Biochemist: A tyrosine on one strand of this site meets several binder side chains at once. It belongs to our target, an arachnid DIX domain-containing protein: MENTSSSGGNSGMTKIGYSYGESSMPYTTKLPGKNITLKQFKACLFKKGNFKYFFKQSCNEFGTGVLLEEIDDDNAVLPLWEGKVLCIIQPINKD

The starting design is a 90-residue helical minibinder: SKMYSKLSKKNRRLITKVVRKRIKRQLKRNGEVTEKDMIKIVVSGAVEVLRKQGSPLADEVENLSEDQRMELVEAFSPSFYPIGWAYLNQ

In silico complex, binder last:
């Protein structure tokens, strides 16, 4: 009996979307695993510098508002919105 | 971006048109558009348009540093906003 274990071929990837500010087109990529940490996410970024990271979360209980959570702990597991990590990146002014 | 500010209105529109088509193609084929992908798409699209117009700015775009290339991408990025967010919100 020859069986393939092809079920779950791409099941280990999480889609990532992020943009620098709310008015820009997001970049997209994928990372392995479902529990993406901030450290793993930051490793994807082309730009280096001091940023704040705001992540979209489901807002079924809030009308049309977008719920964004700032996360600054590199070990934190990032929230998902419809199975995706969606981030708005804001530069920090050193003032 | 300094480079973006040098581009005429006509060339910004032509570059936007070429780049939007290429972004859609990239998303359809690969399911993703990374920062490196966007740099490639925008820089090559800009060079192609500028050379077709006979503009010396084509050489300037080719000689941009990686940081300057990313600044150019970000300057064009609002022109691509509906494509990326529509894709992510599917």

How do they meet?

Structural biologist: That tyrosine is target Y27, surrounded by binder E35 and M38 from helix 3 and M70, V73 and E74 from helix 5. A binder loop also pairs its backbone with target T28. All structures and effects of swaps here are computed, not measured. Each mutant is compared with the baseline, the best design so far.

Biochemist: What does E74D do in the binder?

Structural biologist: E74 rests against target Y20 and hydrogen-bonds to Y27. Shortening it leaves the ranking about level. D74 forms a salt bridge with target K47, perhaps offsetting the lost tyrosine contacts, including those of binder M70 and V73.

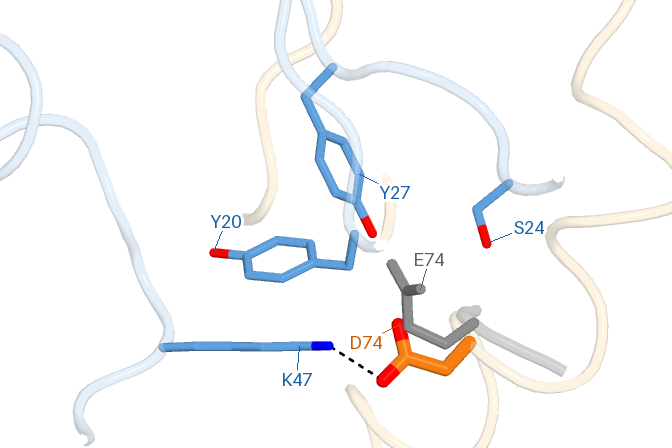
E74D near target Y20, Y27 and K47, with the old side chain gray, the new one orange and target residues blue. Each close-up shows one of several predicted models, with close polar atoms joined by dashes; the text follows the consensus of the predictions, so the two can differ.

Biochemist: And E74R with N89G and Q90A?

Structural biologist: Besides reversing the charge beside those tyrosines, this trims terminal residues that graze target W81 and K84. It ranks about the same. R74 still meets target Y20, though close to the like charge of K47, so an acid seems optional here.

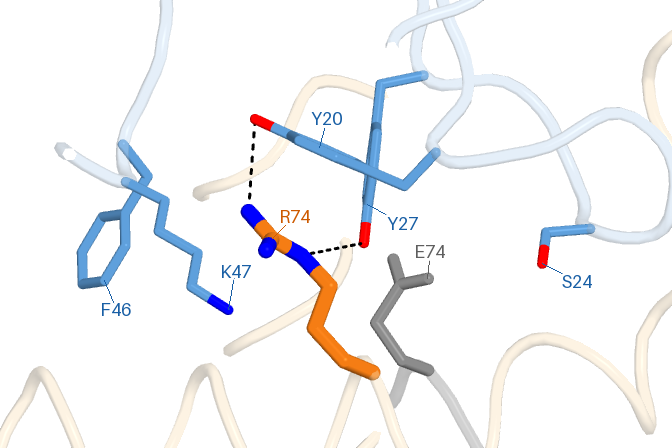
E74R beside target Y20, Y27 and K47.

Biochemist: What about I23V, E35A and E66I?

Structural biologist: I23, in helix 2, touches target M25, and E66, in helix 5, brushes F46. E35 hydrogen-bonds to target Y18, Y20 and the F46 backbone. The mutant ranks far worse. Alanine keeps contact with target Y27 and F46 but cannot make those bonds, a plausible cause, although contact with M25 also thins.

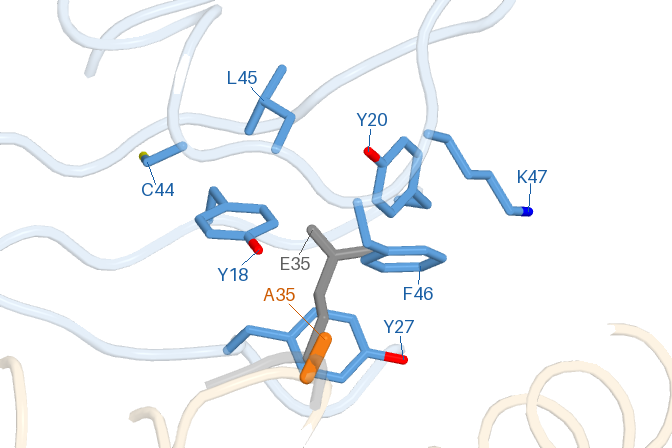
E35A among target Y18, Y20, Y27 and F46.

Biochemist: How do E35Q, E74L and Y81M fare?

Structural biologist: Both glutamates engage target tyrosines, while binder Y81, in helix 5, lies against target loop residues S23 and S24. The combination is predicted to destabilize the complex greatly. M81 keeps the serine contacts, but L74 only skims target Y27, and Q35 loses the bonds to Y18 and Y20. An amide may be a poor substitute for a carboxylate in accepting hydrogen bonds from those hydroxyls.

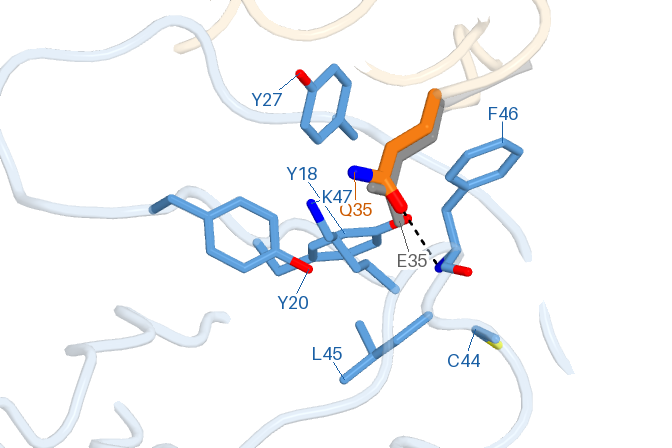
E35Q with target Y18, Y20, Y27 and F46.

Biochemist: What happens with V33S?

Structural biologist: V33 sits in the loop that hydrogen-bonds to target T28. The ranking hardly moves. Serine preserves those bonds, presumably because they use the binder's backbone.

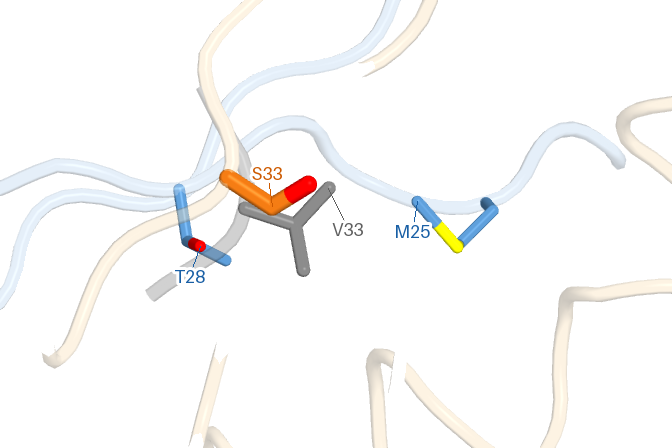
V33S near target M25 and T28.

Biochemist: And E32D, E35S and Q90E?

Structural biologist: Loop residue E32 leans on target T29, E35 bonds to the tyrosine pair, and Q90 grazes target K84. This ranks much worse, with no reliable binding arrangement to inspect. Serine may be too short to replace E35, but its share cannot be separated.

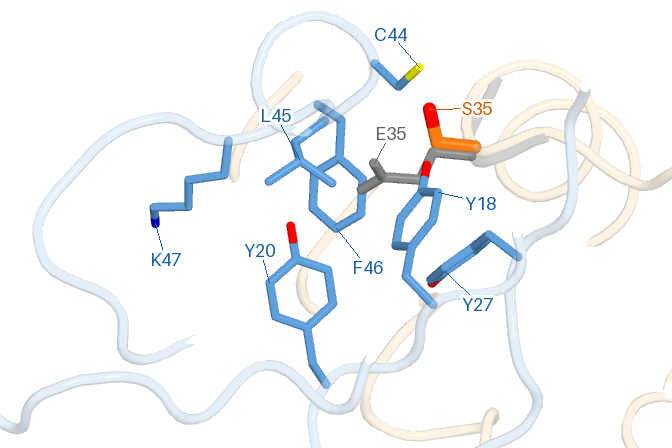
E35S alongside target Y18, Y20 and F46.

Biochemist: What of I23Q, V33P and G84E?

Structural biologist: I23 meets target M25, V33 pairs with T28, and G84, in helix 5, lightly touches M25 and P26. A large destabilization is predicted, and the binder's placement becomes uncertain. Proline lacks a backbone NH and could disrupt the loop pairing, though either polar swap might also hurt.

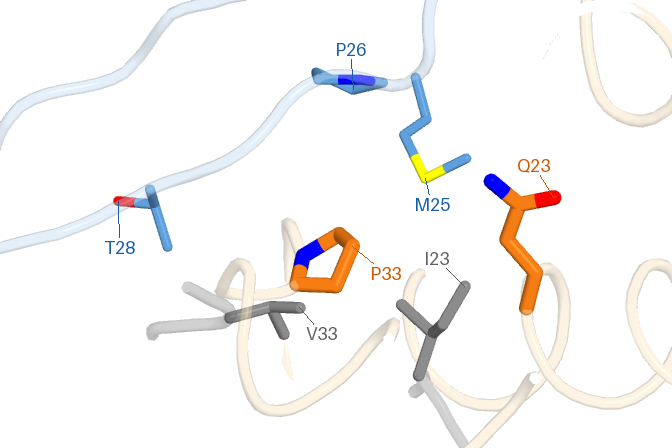
V33P and I23Q near target M25, P26 and T28.

Biochemist: How about M38F, E66V and N89F?

Structural biologist: M38 lies against target M25 and Y27, while E66 and N89 just reach target F46 and W81, respectively. The mutant ranks far worse. Yet F38 keeps its partners, V66 settles against target F46, and F89 against W81 and L86. The contacts don't explain the drop.

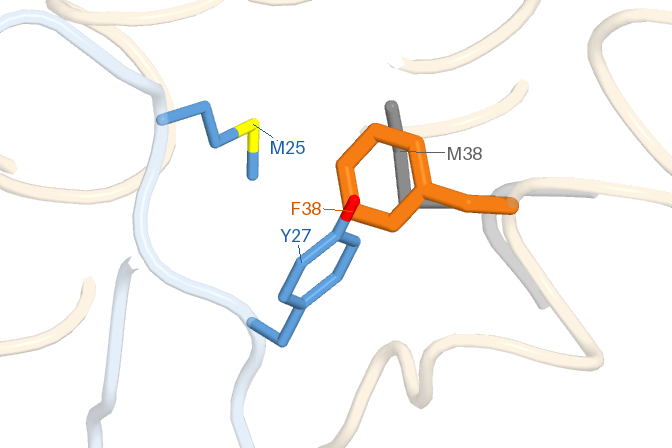
M38F beside target M25 and Y27.

Biochemist: And I39V, E66A and E74N?

Structural biologist: I39, in helix 3, contacts target F46, E66 grazes it, and E74 bonds to target Y27. Together the swaps are predicted to destabilize the complex severely. V39 and A66 make no lasting contact, and N74 only brushes target Y27 and K47. Shortening all three probably leaves the aromatic patch poorly covered.

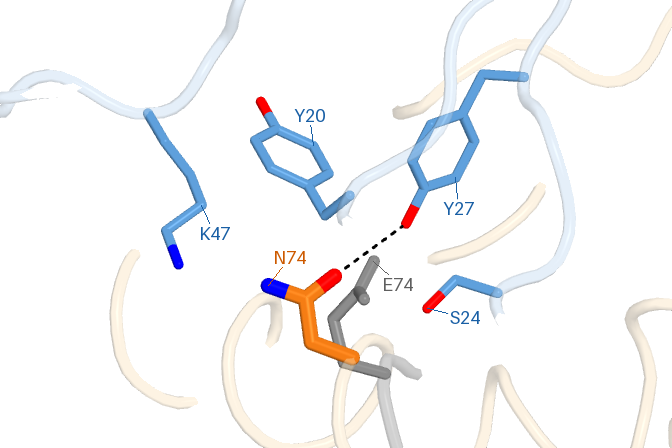
E74N near target Y20, Y27 and K47.

Biochemist: What does E35R do alone?

Structural biologist: It replaces the acid bonded to target Y18 and Y20, and ranks far worse. No dependable arrangement emerges, but this isolates the position. A long, positive hydrogen-bond donor apparently cannot serve where a carboxylate accepted bonds.

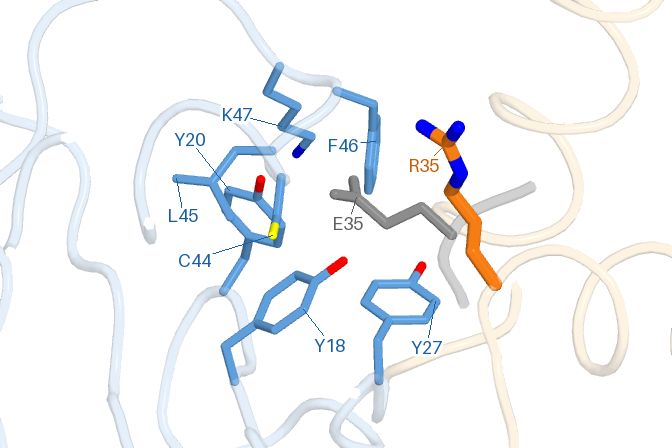
E35R with target Y18, Y20, F46 and K47.

Biochemist: What does Y81I do alone?

Structural biologist: It replaces the ring lying against target S23 and S24, and is predicted to stabilize the complex. Isoleucine retains both contacts, while binder E74 gains a hydrogen bond to target S24 and binder Y87 reaches target K15. The smaller side chain may let helix 5 seat better. Y81I joins the baseline.

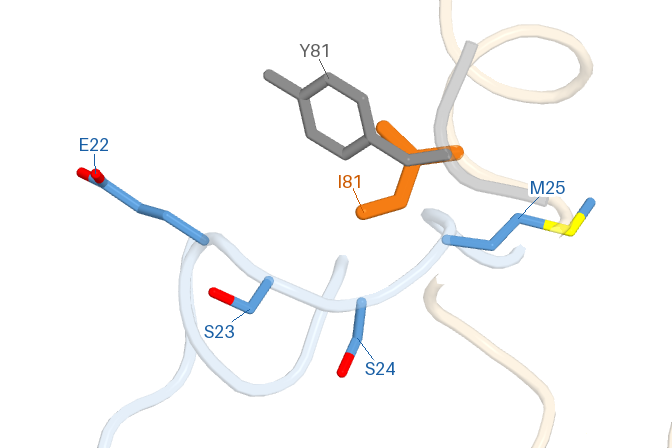
Y81I beside target S23, S24 and M25.

Biochemist: How do E35D, I39L and F80M compare with that?

Structural biologist: E35 holds the tyrosine pair, I39 touches target F46, and F80, in helix 5, touches target M25. The result is roughly a tie. D35 keeps the bonds to target Y18, Y20 and the F46 backbone, and both hydrophobic replacements keep their partners. This suggests the carboxylate matters more than its exact reach.

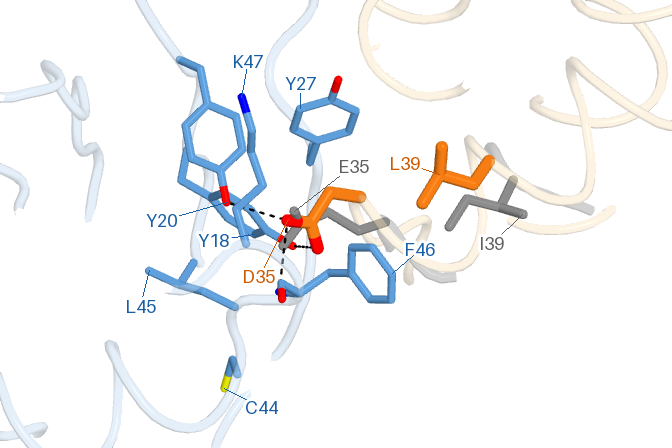
E35D and I39L among target Y18, Y20, Y27 and F46.

Biochemist: And S77A?

Structural biologist: S77, in helix 5, touches target S24 and hydrogen-bonds to the M25 backbone. Predicted stability is essentially unchanged. A77 and binder I81 now rest on target M25, so nonpolar contact may compensate for the missing hydroxyl.

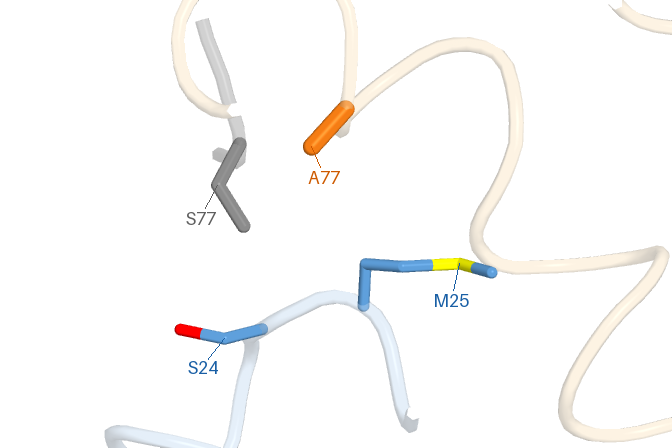
S77A next to target S24 and M25.

Biochemist: What about L27F, N30R and E35M?

Structural biologist: Binder L27 and N30, in helix 2, skim target T28 and K30, while E35 makes its tyrosine bonds. This one ranks much worse. F27 gains contact with target M25 and T28, and R30 stays peripheral. M35 lies against target Y27, F46 and K47 without hydrogen bonds, again suggesting that nonpolar contact cannot replace the acid.

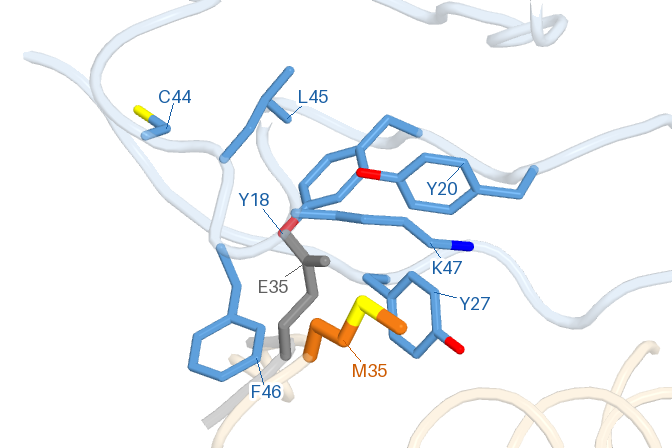
E35M among target Y18, Y20, Y27, F46 and K47.

Biochemist: And V33A, R69K and S77G?

Structural biologist: V33 pairs with target T28, R69 in helix 5 has no stable partner, and S77 meets target S24 and M25. The mutant ranks better, so all three swaps enter the baseline. A33 keeps the pairing, K69 stays free, and G77 scarcely reaches the target. Binder I81 gains target M25 while leaving S23, and binder N30 bonds to target K30. Smaller side chains may allow a closer fit, but S77A made the same gains without ranking better, so the cause is unresolved.

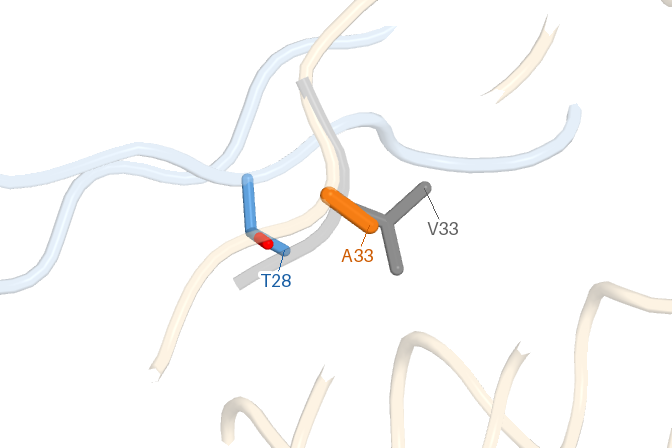
V33A beside target T28.

Biochemist: What does S5K change?

Structural biologist: S5, in helix 1, has no persistent target contact. The ranking stays about level. Lysine finds no partner either, probably being too far away.

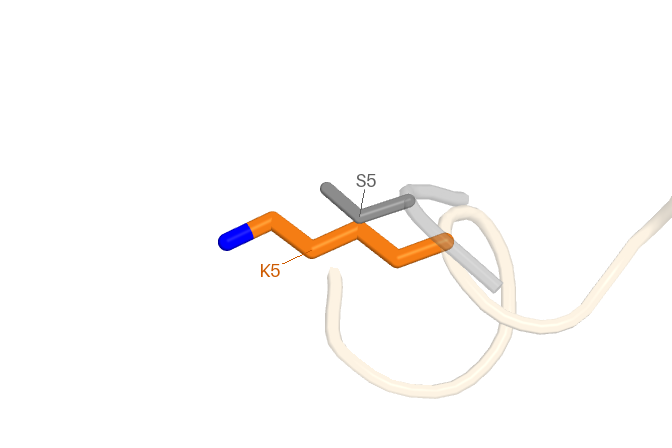
S5K, with no target residue close enough to draw.

Biochemist: And V43G?

Structural biologist: V43, in helix 3, also lacks a regular target partner. The swap is about neutral. Glycine makes no contact, but binder E74 trades its bond to target Y27 for a salt bridge with K47, binder E66 gains target F46, and binder W85 loses target L86. These shifts may cancel.

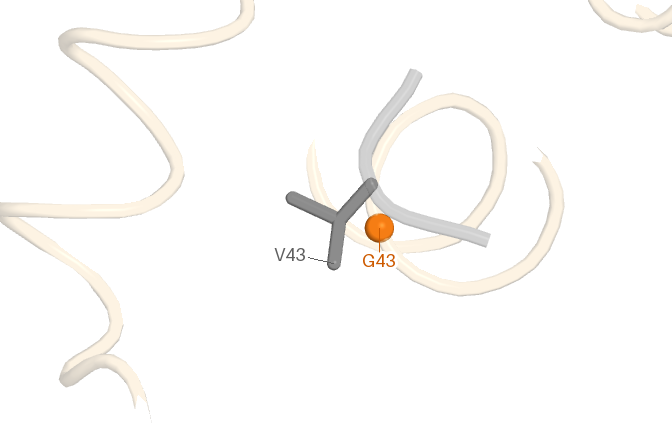
V43G, with no target residue near enough to show.

Biochemist: What if K10R and T16I accompany V43G?

Structural biologist: K10 and T16, in helix 2, are likewise off the interface. This ranks alongside the baseline. None of the new residues engages the target, and the shifts match V43G alone, so the additions appear to matter little.

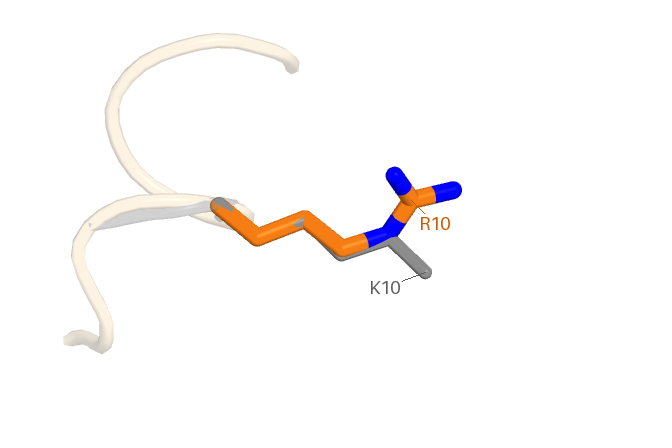
K10R, with the old binder laid onto the new pose and no target residue within drawing range.

Biochemist: How about N30P, E32M and F80Y?

Structural biologist: N30 bonds through its backbone to target K30, E32 now hydrogen-bonds to target T29, and F80 contacts target M25. The swaps are predicted to destabilize the complex sharply, leaving no trustworthy placement. Proline might distort helix 2 near the pairing loop, and methionine cannot reproduce the glutamate's bond, but no swap is isolated.

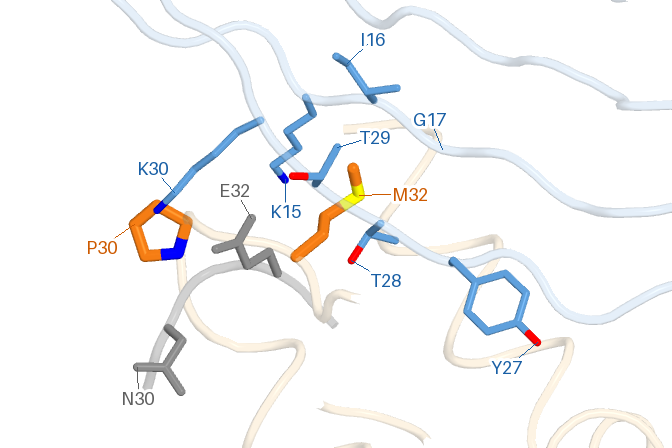
E32M and N30P, laid onto the earlier design's pose, near target T28, T29 and K30.

Biochemist: Which design comes out best overall?

Structural biologist: The one carrying V33A, R69K, S77G and Y81I, which ranks better than the start and has a confidently predicted interface: SKMYSKLSKKNRRLITKVVRKRIKRQLKRNGEATEKDMIKIVVSGAVEVLRKQGSPLADEVENLSEDQKMELVEAFGPSFIPIGWAYLNQ

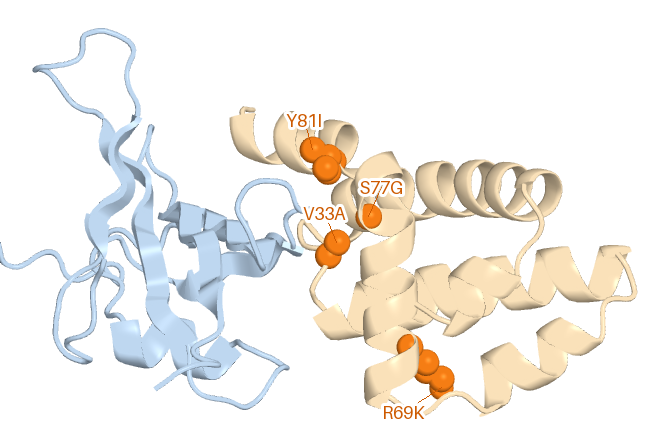
The final complex, with the target pale blue, the binder pale orange and side chains that differ from the start as orange spheres.

Biochemist: So what does this target want from a binder?

Structural biologist: Above all, the predictions favor a carboxylate at binder position 35, glutamate or aspartate, facing target Y18 and Y20. Every mutant without it ranks far worse, although only arginine is tested alone. They also favor a loop whose backbone at positions 33 and 34 pairs with target T28. Valine, serine and alanine all serve at 33.

Around these anchors, they favor hydrophobic binder residues: 38, 39, 70 and 73 over target Y27 and F46, 80 on target M25, and 85 and 88 by target P26 and L86. Isoleucine is preferred to tyrosine at binder 81, small residues suit 77, and 74 tolerates either charge.

The combined swaps argue against proline in or just before the pairing loop, and against shortening several side chains around the aromatic patch together. Extra aromatic bulk can add contacts in a mutant that still ranks worse, and the swaps tested only away from the interface offer no predicted gain.